# Edits to a minibinder against S-adenosylmethionine decarboxylase proenzyme

The target was S-adenosylmethionine decarboxylase proenzyme from unclassified Elusimicrobiota.

Target sequence: MKALGQHLILELYGCSAAALSSVTKVQDAMLKAARAADATIIDSIFHHFKPYGVSGVVVIAESHFAIHTWPEHRYASLDLYTCGEKTRPWQAFKVVKKIFKSTHFSVMKMERGLLPK

Starting binder: GEEDLSPLERALRHAESEVRFYRAKVRNARKEGDPDSARIYRNRLITYALDYVLLRHLLNGLSEEELDADASRELKEVNQ

The predicted pose of the binder on its target:
Amino acid sequence: MKALGQHLILELYGCSAAALSSVTKVQDAMLKAARAADATIIDSIFHHFKPYGVSGVVVIAESHFAIHTWPEHRYASLDLYTCGEKTRPWQAFKVVKKIFKSTHFSVMKMERGLLPK
Amino acid sequence: GEEDLSPLERALRHAESEVRFYRAKVRNARKEGDPDSARIYRNRLITYALDYVLLRHLLNGLSEEELDADASRELKEVNQ
């Protein structure tokens, strides 16, 4: 069976609170992650919502990446949506885990558009 | 047609679709008396509602004050 797209849901724990609080750092990390995934970046938006964390979306040619942070809990939630066979969302995961210095995590993968061979 | 949508417009539609999907999941979990599932789905719904707001503002180029106001309105609907 072949999927048209993938959705990785990432829960990063034990992250650097300083990194998660910084709009600039979160933006830099997410753009680097998208490049590591071989995604074509179209646009992005990052915003610090009161009272706490940073939320952002990177629009890529295939779909998008999203992040929401809770620095006070040293936690970040990410959604990595990809389509096609060329993008490498696991490489994006490796980048964000390293930059945010996450000590532990959970990952769930959903495949979308499952079609017979 | 949908084949003419830009990547940004497709991402926006996708986020809107996730909001609708998880809003239904929360409602159904509550109807079936499953508050733990409802809470988990609501947490997902919150993230997708914020994605939707961010993408809408990226498309429309609106002010940060309107972004905060839109997020508040969208999240209010989540908190039935």
């Amino acid at each position: 069976m072949k999927a048209l797209g993938q959705h990785l849901i990432l829960e990063l724990y034990g992250c650097s609170a300083a990194a998660l609080s910084s709009v600039t750092k979160v933006q830099d990390a997410m753009l680097k992650a998208a490049r590591a995934a071989d995604a074509t970046i179209i646009d992005s938006i990052f915003h610090h919502f009161k009272p706490y964390g940073v939320s952002g979306v990177v629009v890529i040619a295939e779909s998008h990446f999203a992040i929401h942070t809770w620095p006070e809990h040293r936690y970040a939630s990410l959604d990595l949506y990809t389509c096609g066979e060329k993008t490498r969302p696991w490489q994006a995961f490796k980048v964000v885990k390293k930059i945010f210095k996450s000590t532990h995590f959970s990952v769930m993968k959903m495949e979308r558009g499952l079609l017979p061979k | 047609g949908e084949e003419d949508l830009s990547p940004l417009e497709r991402a926006l539609r996708h986020a809107e679709s996730e909001v609708r999907f998880y809003r239904a999941k929360v409602r159904n979990a509550r109807k079936e008396g499953d508050p733990d599932s409802a809470r988990i789905y609501r947490n997902r719904l919150i993230t997708y509602a914020l994605d939707y707001v961010l993408l809408r503002h990226l498309l429309n180029g609106l002010s940060e004050e309107e972004l905060d106001a839109d997020a508040s309105r969208e999240l209010k609907e989540v908190n039935q």

All structures were predicted, and every binding outcome was inferred from them rather than measured.

1. For the L8M/A11V/Y22R/D51G mutant, predicted binding deteriorated relative to the starting design, the first baseline. In binder helix 1, M8 still met target V59, and V11 reached beyond target H64 to E62 and S63, but binder P7 and R10 lost their contacts around target A61. In helix 2, G51 gave up a hydrogen bond to target H68. Either loss may have contributed.

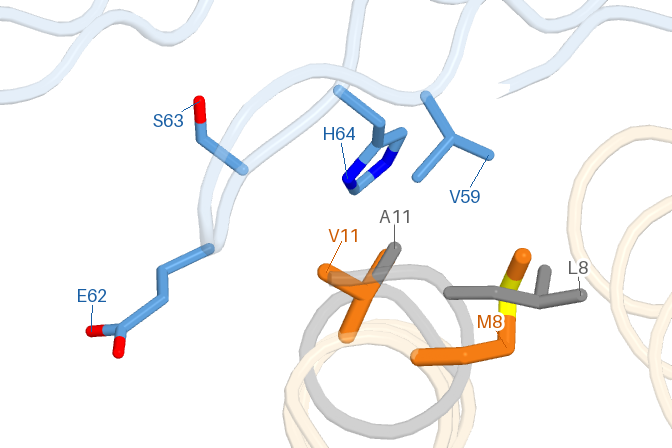
Binder edits A11V and L8M beside target V59, E62, S63 and H64, with old side chains gray, new ones orange and target residues blue. In every panel, a dashed line is a polar contact in that particular model; some don't hold up in repeat predictions, and the text doesn't count them.

2. The R44Y/D68A mutant, modelled with the target, was seemingly a weaker binder. R44 in helix 2 had formed a salt bridge with target D79, whereas the uncharged tyrosine only grazed target E11. In helix 3, alanine could not replace the hydrogen bond from D68 to target H47. Contacts gained elsewhere apparently did not compensate.

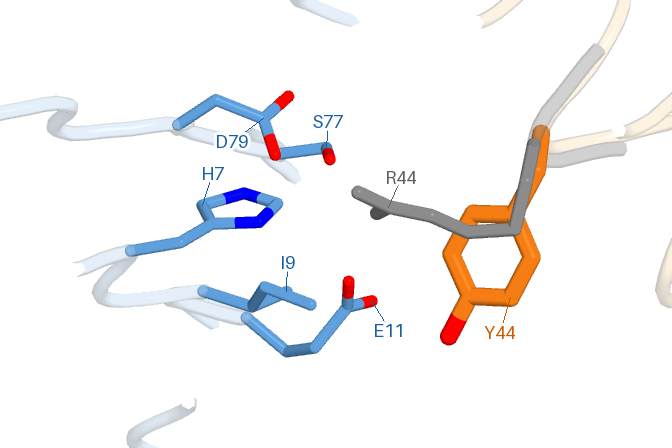
R44Y with target H7, I9, E11, S77 and D79.

3. Modelling suggested that, upon L8F/L54Q, the binder lost much of its affinity. No reliable complex was predicted. L54 in helix 2 had rested on a largely nonpolar strand surface formed by target I45, F49, S55, G56 and V57. A polar amide probably suited this patch poorly, although the bulkier F8 near target V59 could also have interfered.

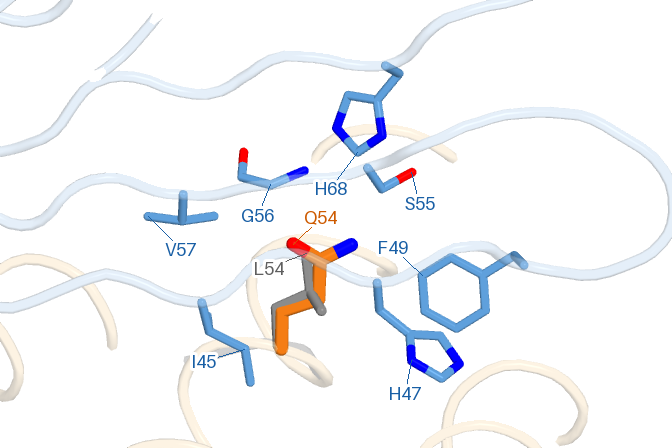
L54Q, overlaid on the earlier pose, with target I45, F49, S55, G56 and V57.

4. P7I/L54V/L58I/E64Q, placed in the baseline, shifted predicted binding very unfavorably. The binder's placement became uncertain. P7 had touched target I42 and A61, L58 had covered target D43 to I45, and E64 had met target H47. Both leucine replacements remained hydrophobic, so shape may have mattered: valine and isoleucine branch close to the backbone and favor helices less.

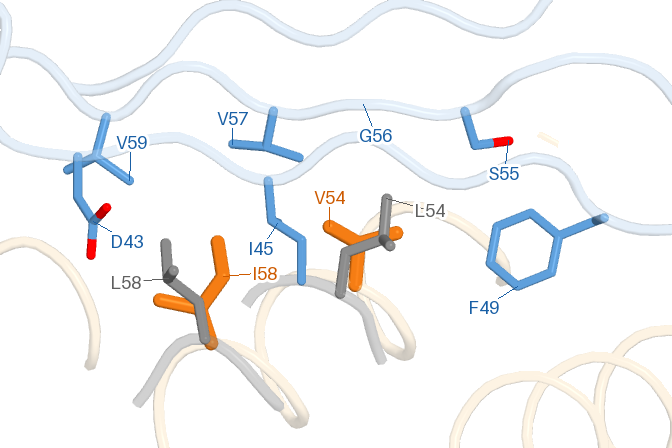
L54V and L58I with target D43, I45, F49 and V57.

5. For A11N/L58E/L67N/D68H, predicted binding deteriorated sharply. The mutant could not be docked with confidence. Polar groups replaced the nonpolar side chains that had met target H64 (binder A11), I45 (binder L58) and F49 (binder L67), and the aspartate bonded to target H47 was removed. E58 may also have been repelled by target D43.

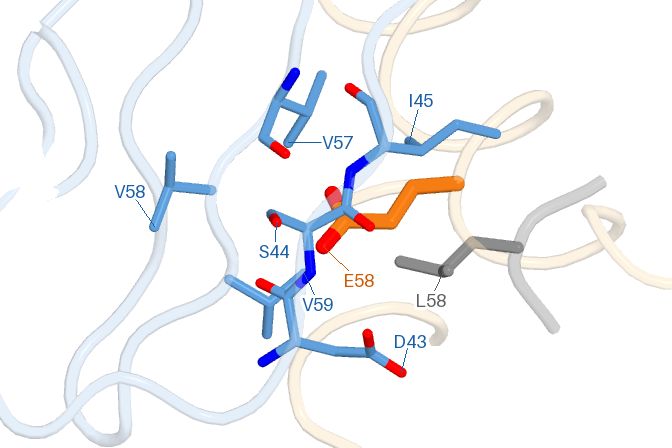
L58E, overlaid on the earlier pose, with target D43, S44 and I45.

6. The H14M/E18D/L50E/S72R mutant appeared in modelling to be a far weaker binder. It yielded no dependable binding mode. In the baseline, H14 lay against target H64 and Y81, E18 paired with target R112, and S72 made no steady contact. Introducing a charge where L50 had met target F49 and H68 was a plausible cause, though not an isolated one.

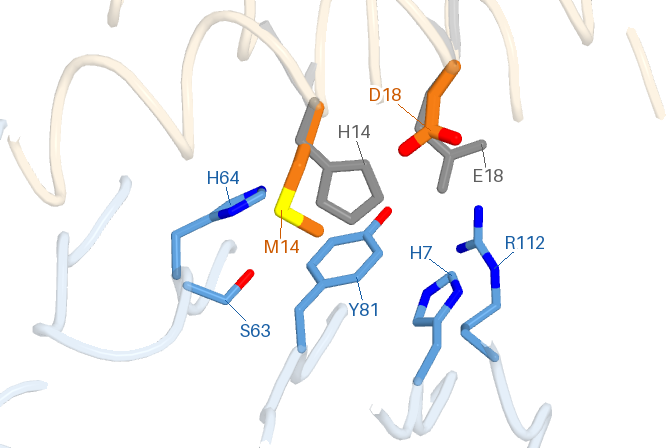
H14M and E18D, overlaid on the earlier pose, with target H64, Y81 and R112.

7. Modelling suggested that, upon H14M/I40F, the binder gained affinity. M14 kept the histidine's contacts with target H64 and Y81, and its flexible, nonpolar chain may have fitted those rings better. Position 40 in helix 2 had no steady target contact before or after, so the contacts did not explain the gain. Both edits entered the baseline.

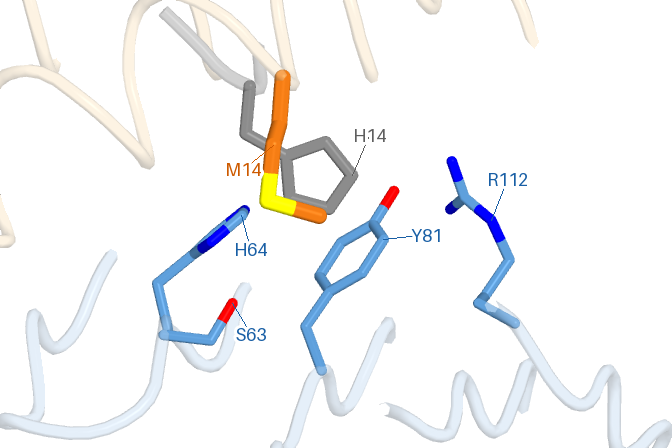
H14M with target S63, H64, Y81 and R112.

8. R44L/L54N shifted predicted binding strongly for the worse. In the new baseline, R44 formed salt bridges with target E11 and D79 and a hydrogen bond with S77; leucine traded these for contact with target I9. N54 hydrogen-bonded to target H47 and S55 but no longer covered F49 or G56. The new bonds probably could not replace the lost charge pairing and nonpolar burial.

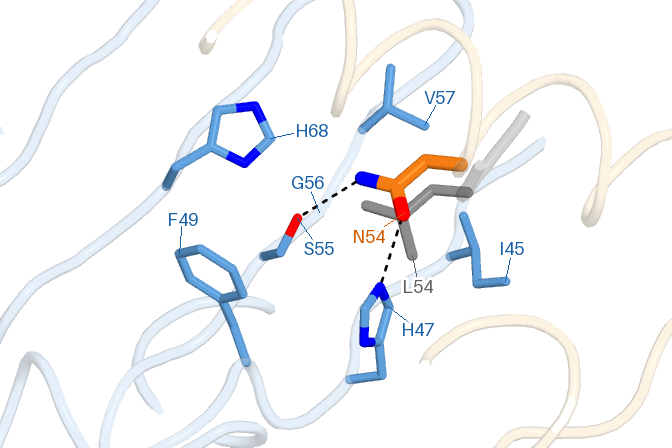
L54N with target I45, H47, F49, S55 and V57.

9. For M14L/Y48K/L58F/L67E, computed binding deteriorated greatly. L14 retained target Y81 but lost H64, and E67 only brushed the target H47 and F49 rings that leucine had covered. These losses apparently outweighed a salt bridge from K48, in helix 2, to target D79, where tyrosine had made a hydrogen bond. F58 met the same target residues as leucine, leaving its role unclear.

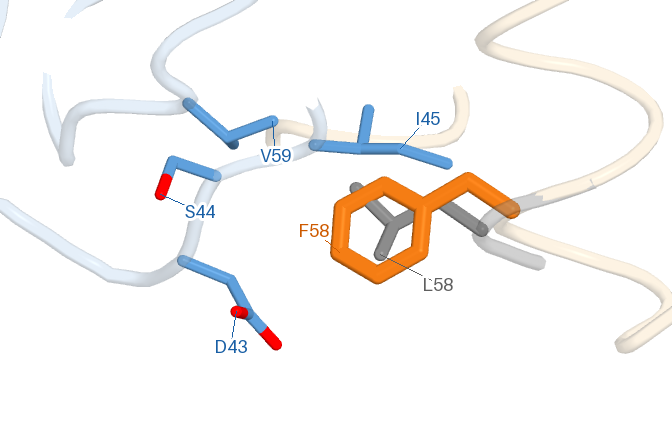
L58F with target D43, S44, I45 and V59.

10. The T47Y/E64T mutant was predicted to bind about as well as the baseline. Y47 in helix 2 preserved the backbone hydrogen bond to target H68, extended to target W70 and S77, and hydrogen-bonded to W70. The shorter T64 scarcely reached target H47. The effects may have cancelled, or both may have been small. Neither edit was retained.

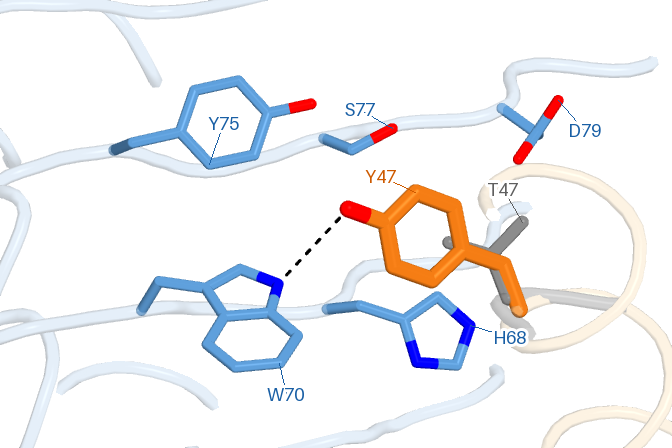
T47Y with target H68, W70 and S77.

11. Modelling suggested that, upon A11W/T47N, the binder lost affinity. W11 added contact with target Y81 and a hydrogen bond to the backbone of target S63, while N47 kept target H68 and bonded to S77. However, binder E18 lost its bond to target Y81, and binder R44 lost target E11 and S77. The new side chains may have competed with existing partners.

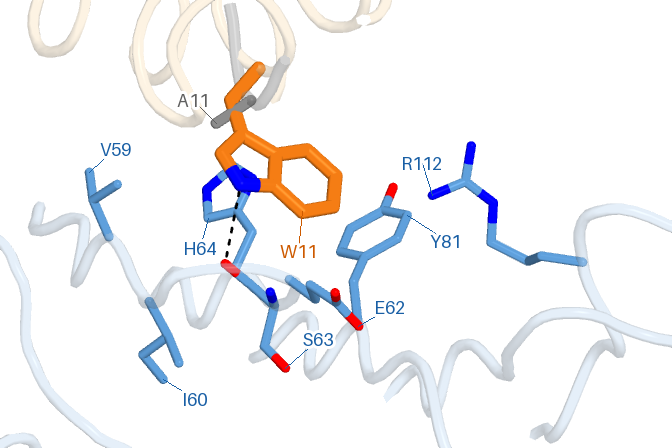
A11W with target S63, H64 and Y81.

12. L8A/Y48Q/D51T/L67I shifted predicted binding favorably. A8 still touched target V59, Q48 kept the hydrogen bond to target D79, and I67 still covered target H47 and F49. T51 preserved the bond to target H68 while removing a negative charge close to target D79. Relief of that repulsion was a plausible but unisolated explanation. Binder F40 also reached target M108. Binder E18 and R44 lost the same bonds as in mutant 11, so those bonds were apparently dispensable. All four edits joined the baseline.

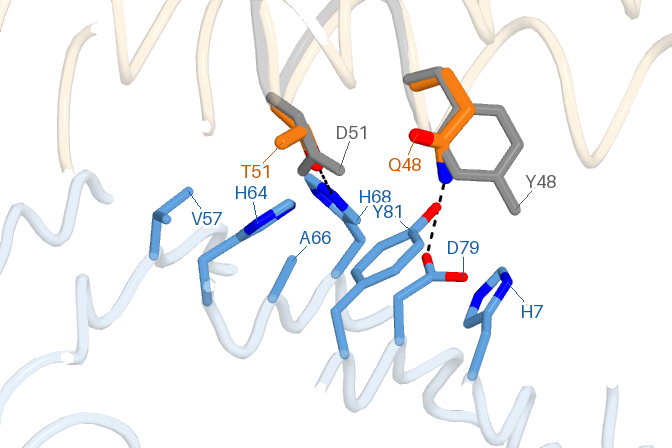
D51T and Y48Q with target V57, H68, D79 and Y81.

13. For A8V/E18D/R44H/L58N, predicted binding deteriorated markedly. V8 kept target V59, and D18 still paired with target R112. H44 replaced the salt bridge to target D79 with hydrogen bonds to target E11, S77 and D79, and N58 bonded to target D43. Binder T47 and T51 both lost their bonds to target H68. This loss, weaker charge pairing and a polar group against target I45 may each have contributed.

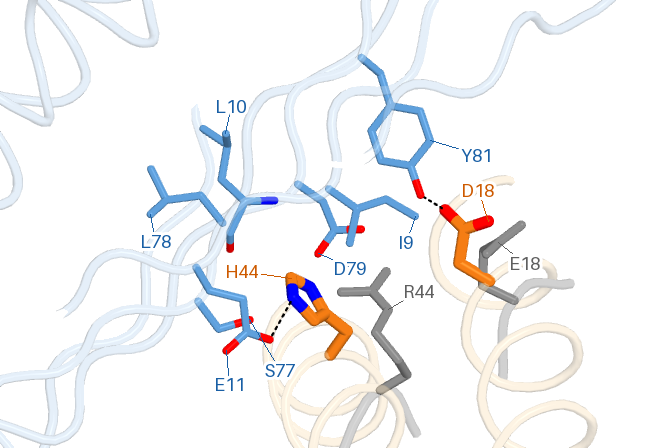
R44H and E18D with target I9, E11, S77, D79 and Y81.

14. The R10D/R44K/Q48K/T51Y mutant was seemingly a weaker binder in the modelled complex. D10 lost the arginine's hydrogen bond to the backbone of target A61. K44 paired with target E11, while K48 took over the salt bridge to D79. Y51 spread across target V57, A66, I67 and D79, but neither it nor binder T47 bonded to target H68, suggesting that the larger ring disturbed the local fit.

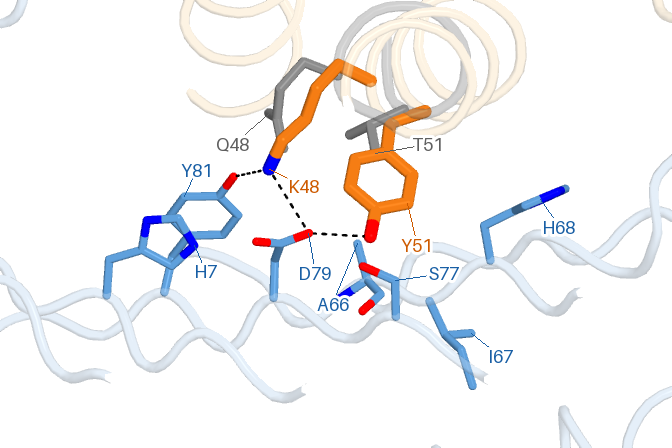
T51Y and Q48K with target A66, I67, H68, D79 and Y81.

15. Modelling suggested that, upon R10K/F40G/L55Q/L58R, the binder lost a great deal of affinity. It also adopted a different pose. K10 and G40 made no steady contacts where their predecessors had met target A61 and M108. Q55 and R58 made only glancing contacts, whereas the helix 2 leucines had covered target V57 and I45. Losing this nonpolar surface probably helped dislodge the binder.

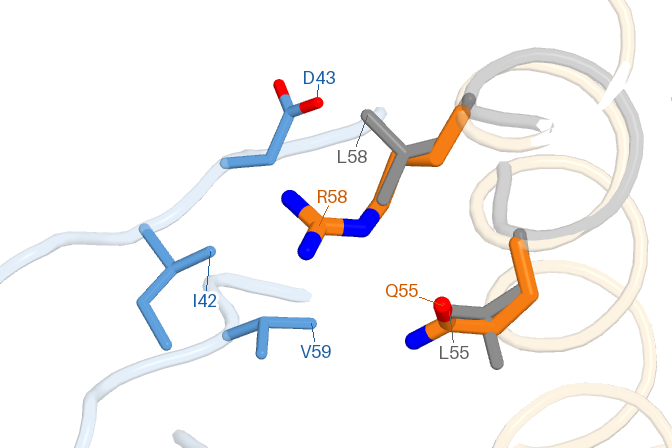
L58R and L55Q, with the old binder overlaid on the new pose, near target I42, D43 and V59.

16. L55Y/E64F shifted predicted binding very unfavorably. Y55 extended from target V57 to V59 and H64, F64 remained against target H47, and binder F40 lost target M108. The contacts did not readily explain so large a decline, although the rings may have been too bulky.

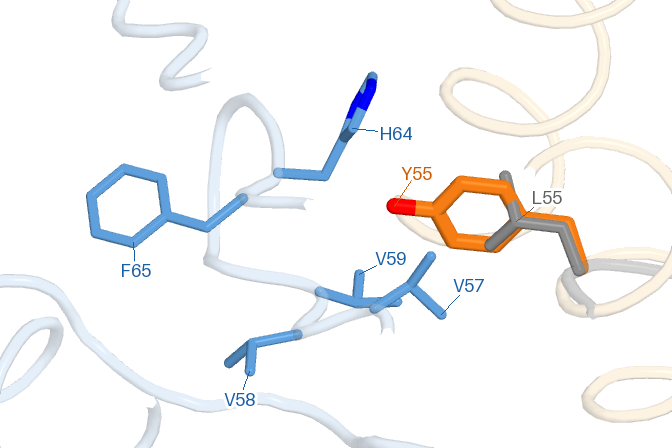
L55Y with target V57, V59 and H64.

The best design overall was mutant 12, which carried L8A/H14M/I40F/Y48Q/D51T/L67I relative to the start and had a confidently predicted interface.

Final binder: GEEDLSPAERALRMAESEVRFYRAKVRNARKEGDPDSARFYRNRLITQALTYVLLRHLLNGLSEEEIDADASRELKEVNQ

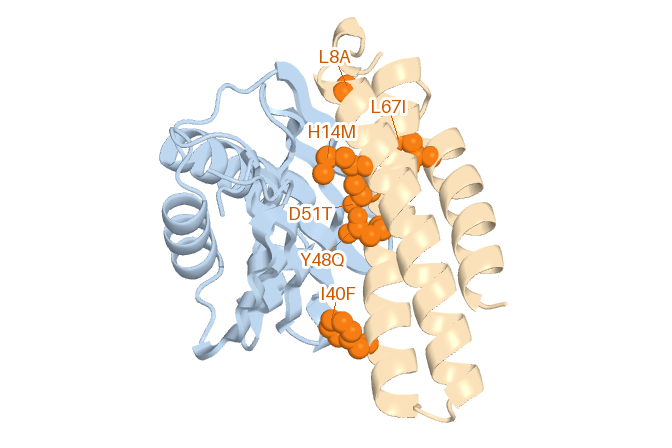
The final complex, with the target pale blue, the binder pale orange and side chains that differ from the start as orange spheres.

Because every mutant combined edits, preferences at individual positions remained inferences. The predictions favored leucine at binder positions 54, 55 and 58, covering the strand surface around target I45 and V57. Every mutant that replaced one of these was predicted to bind far more weakly, even with a hydrophobic substitute. They also favored aliphatic side chains at binder 50 and 67 against target F49, small residues at 8 and 11 against target V59 and H64, and methionine at 14 against target H64 and Y81.

Among polar contacts, the predictions favored binder R44 and a neutral hydrogen-bonding residue at 48 facing target D79, with a small, uncharged polar residue at 51 bonded to target H68. They also favored keeping binder R10, E18 and D68 opposite the target A61 backbone, R112 and H47, respectively. The changes to avoid were polar or charged groups on the nonpolar patch, bulky rings at binder 11, 51 or 55, and loss of the hydrogen bonds to target H68. Additional contacts alone did not reliably improve predicted binding.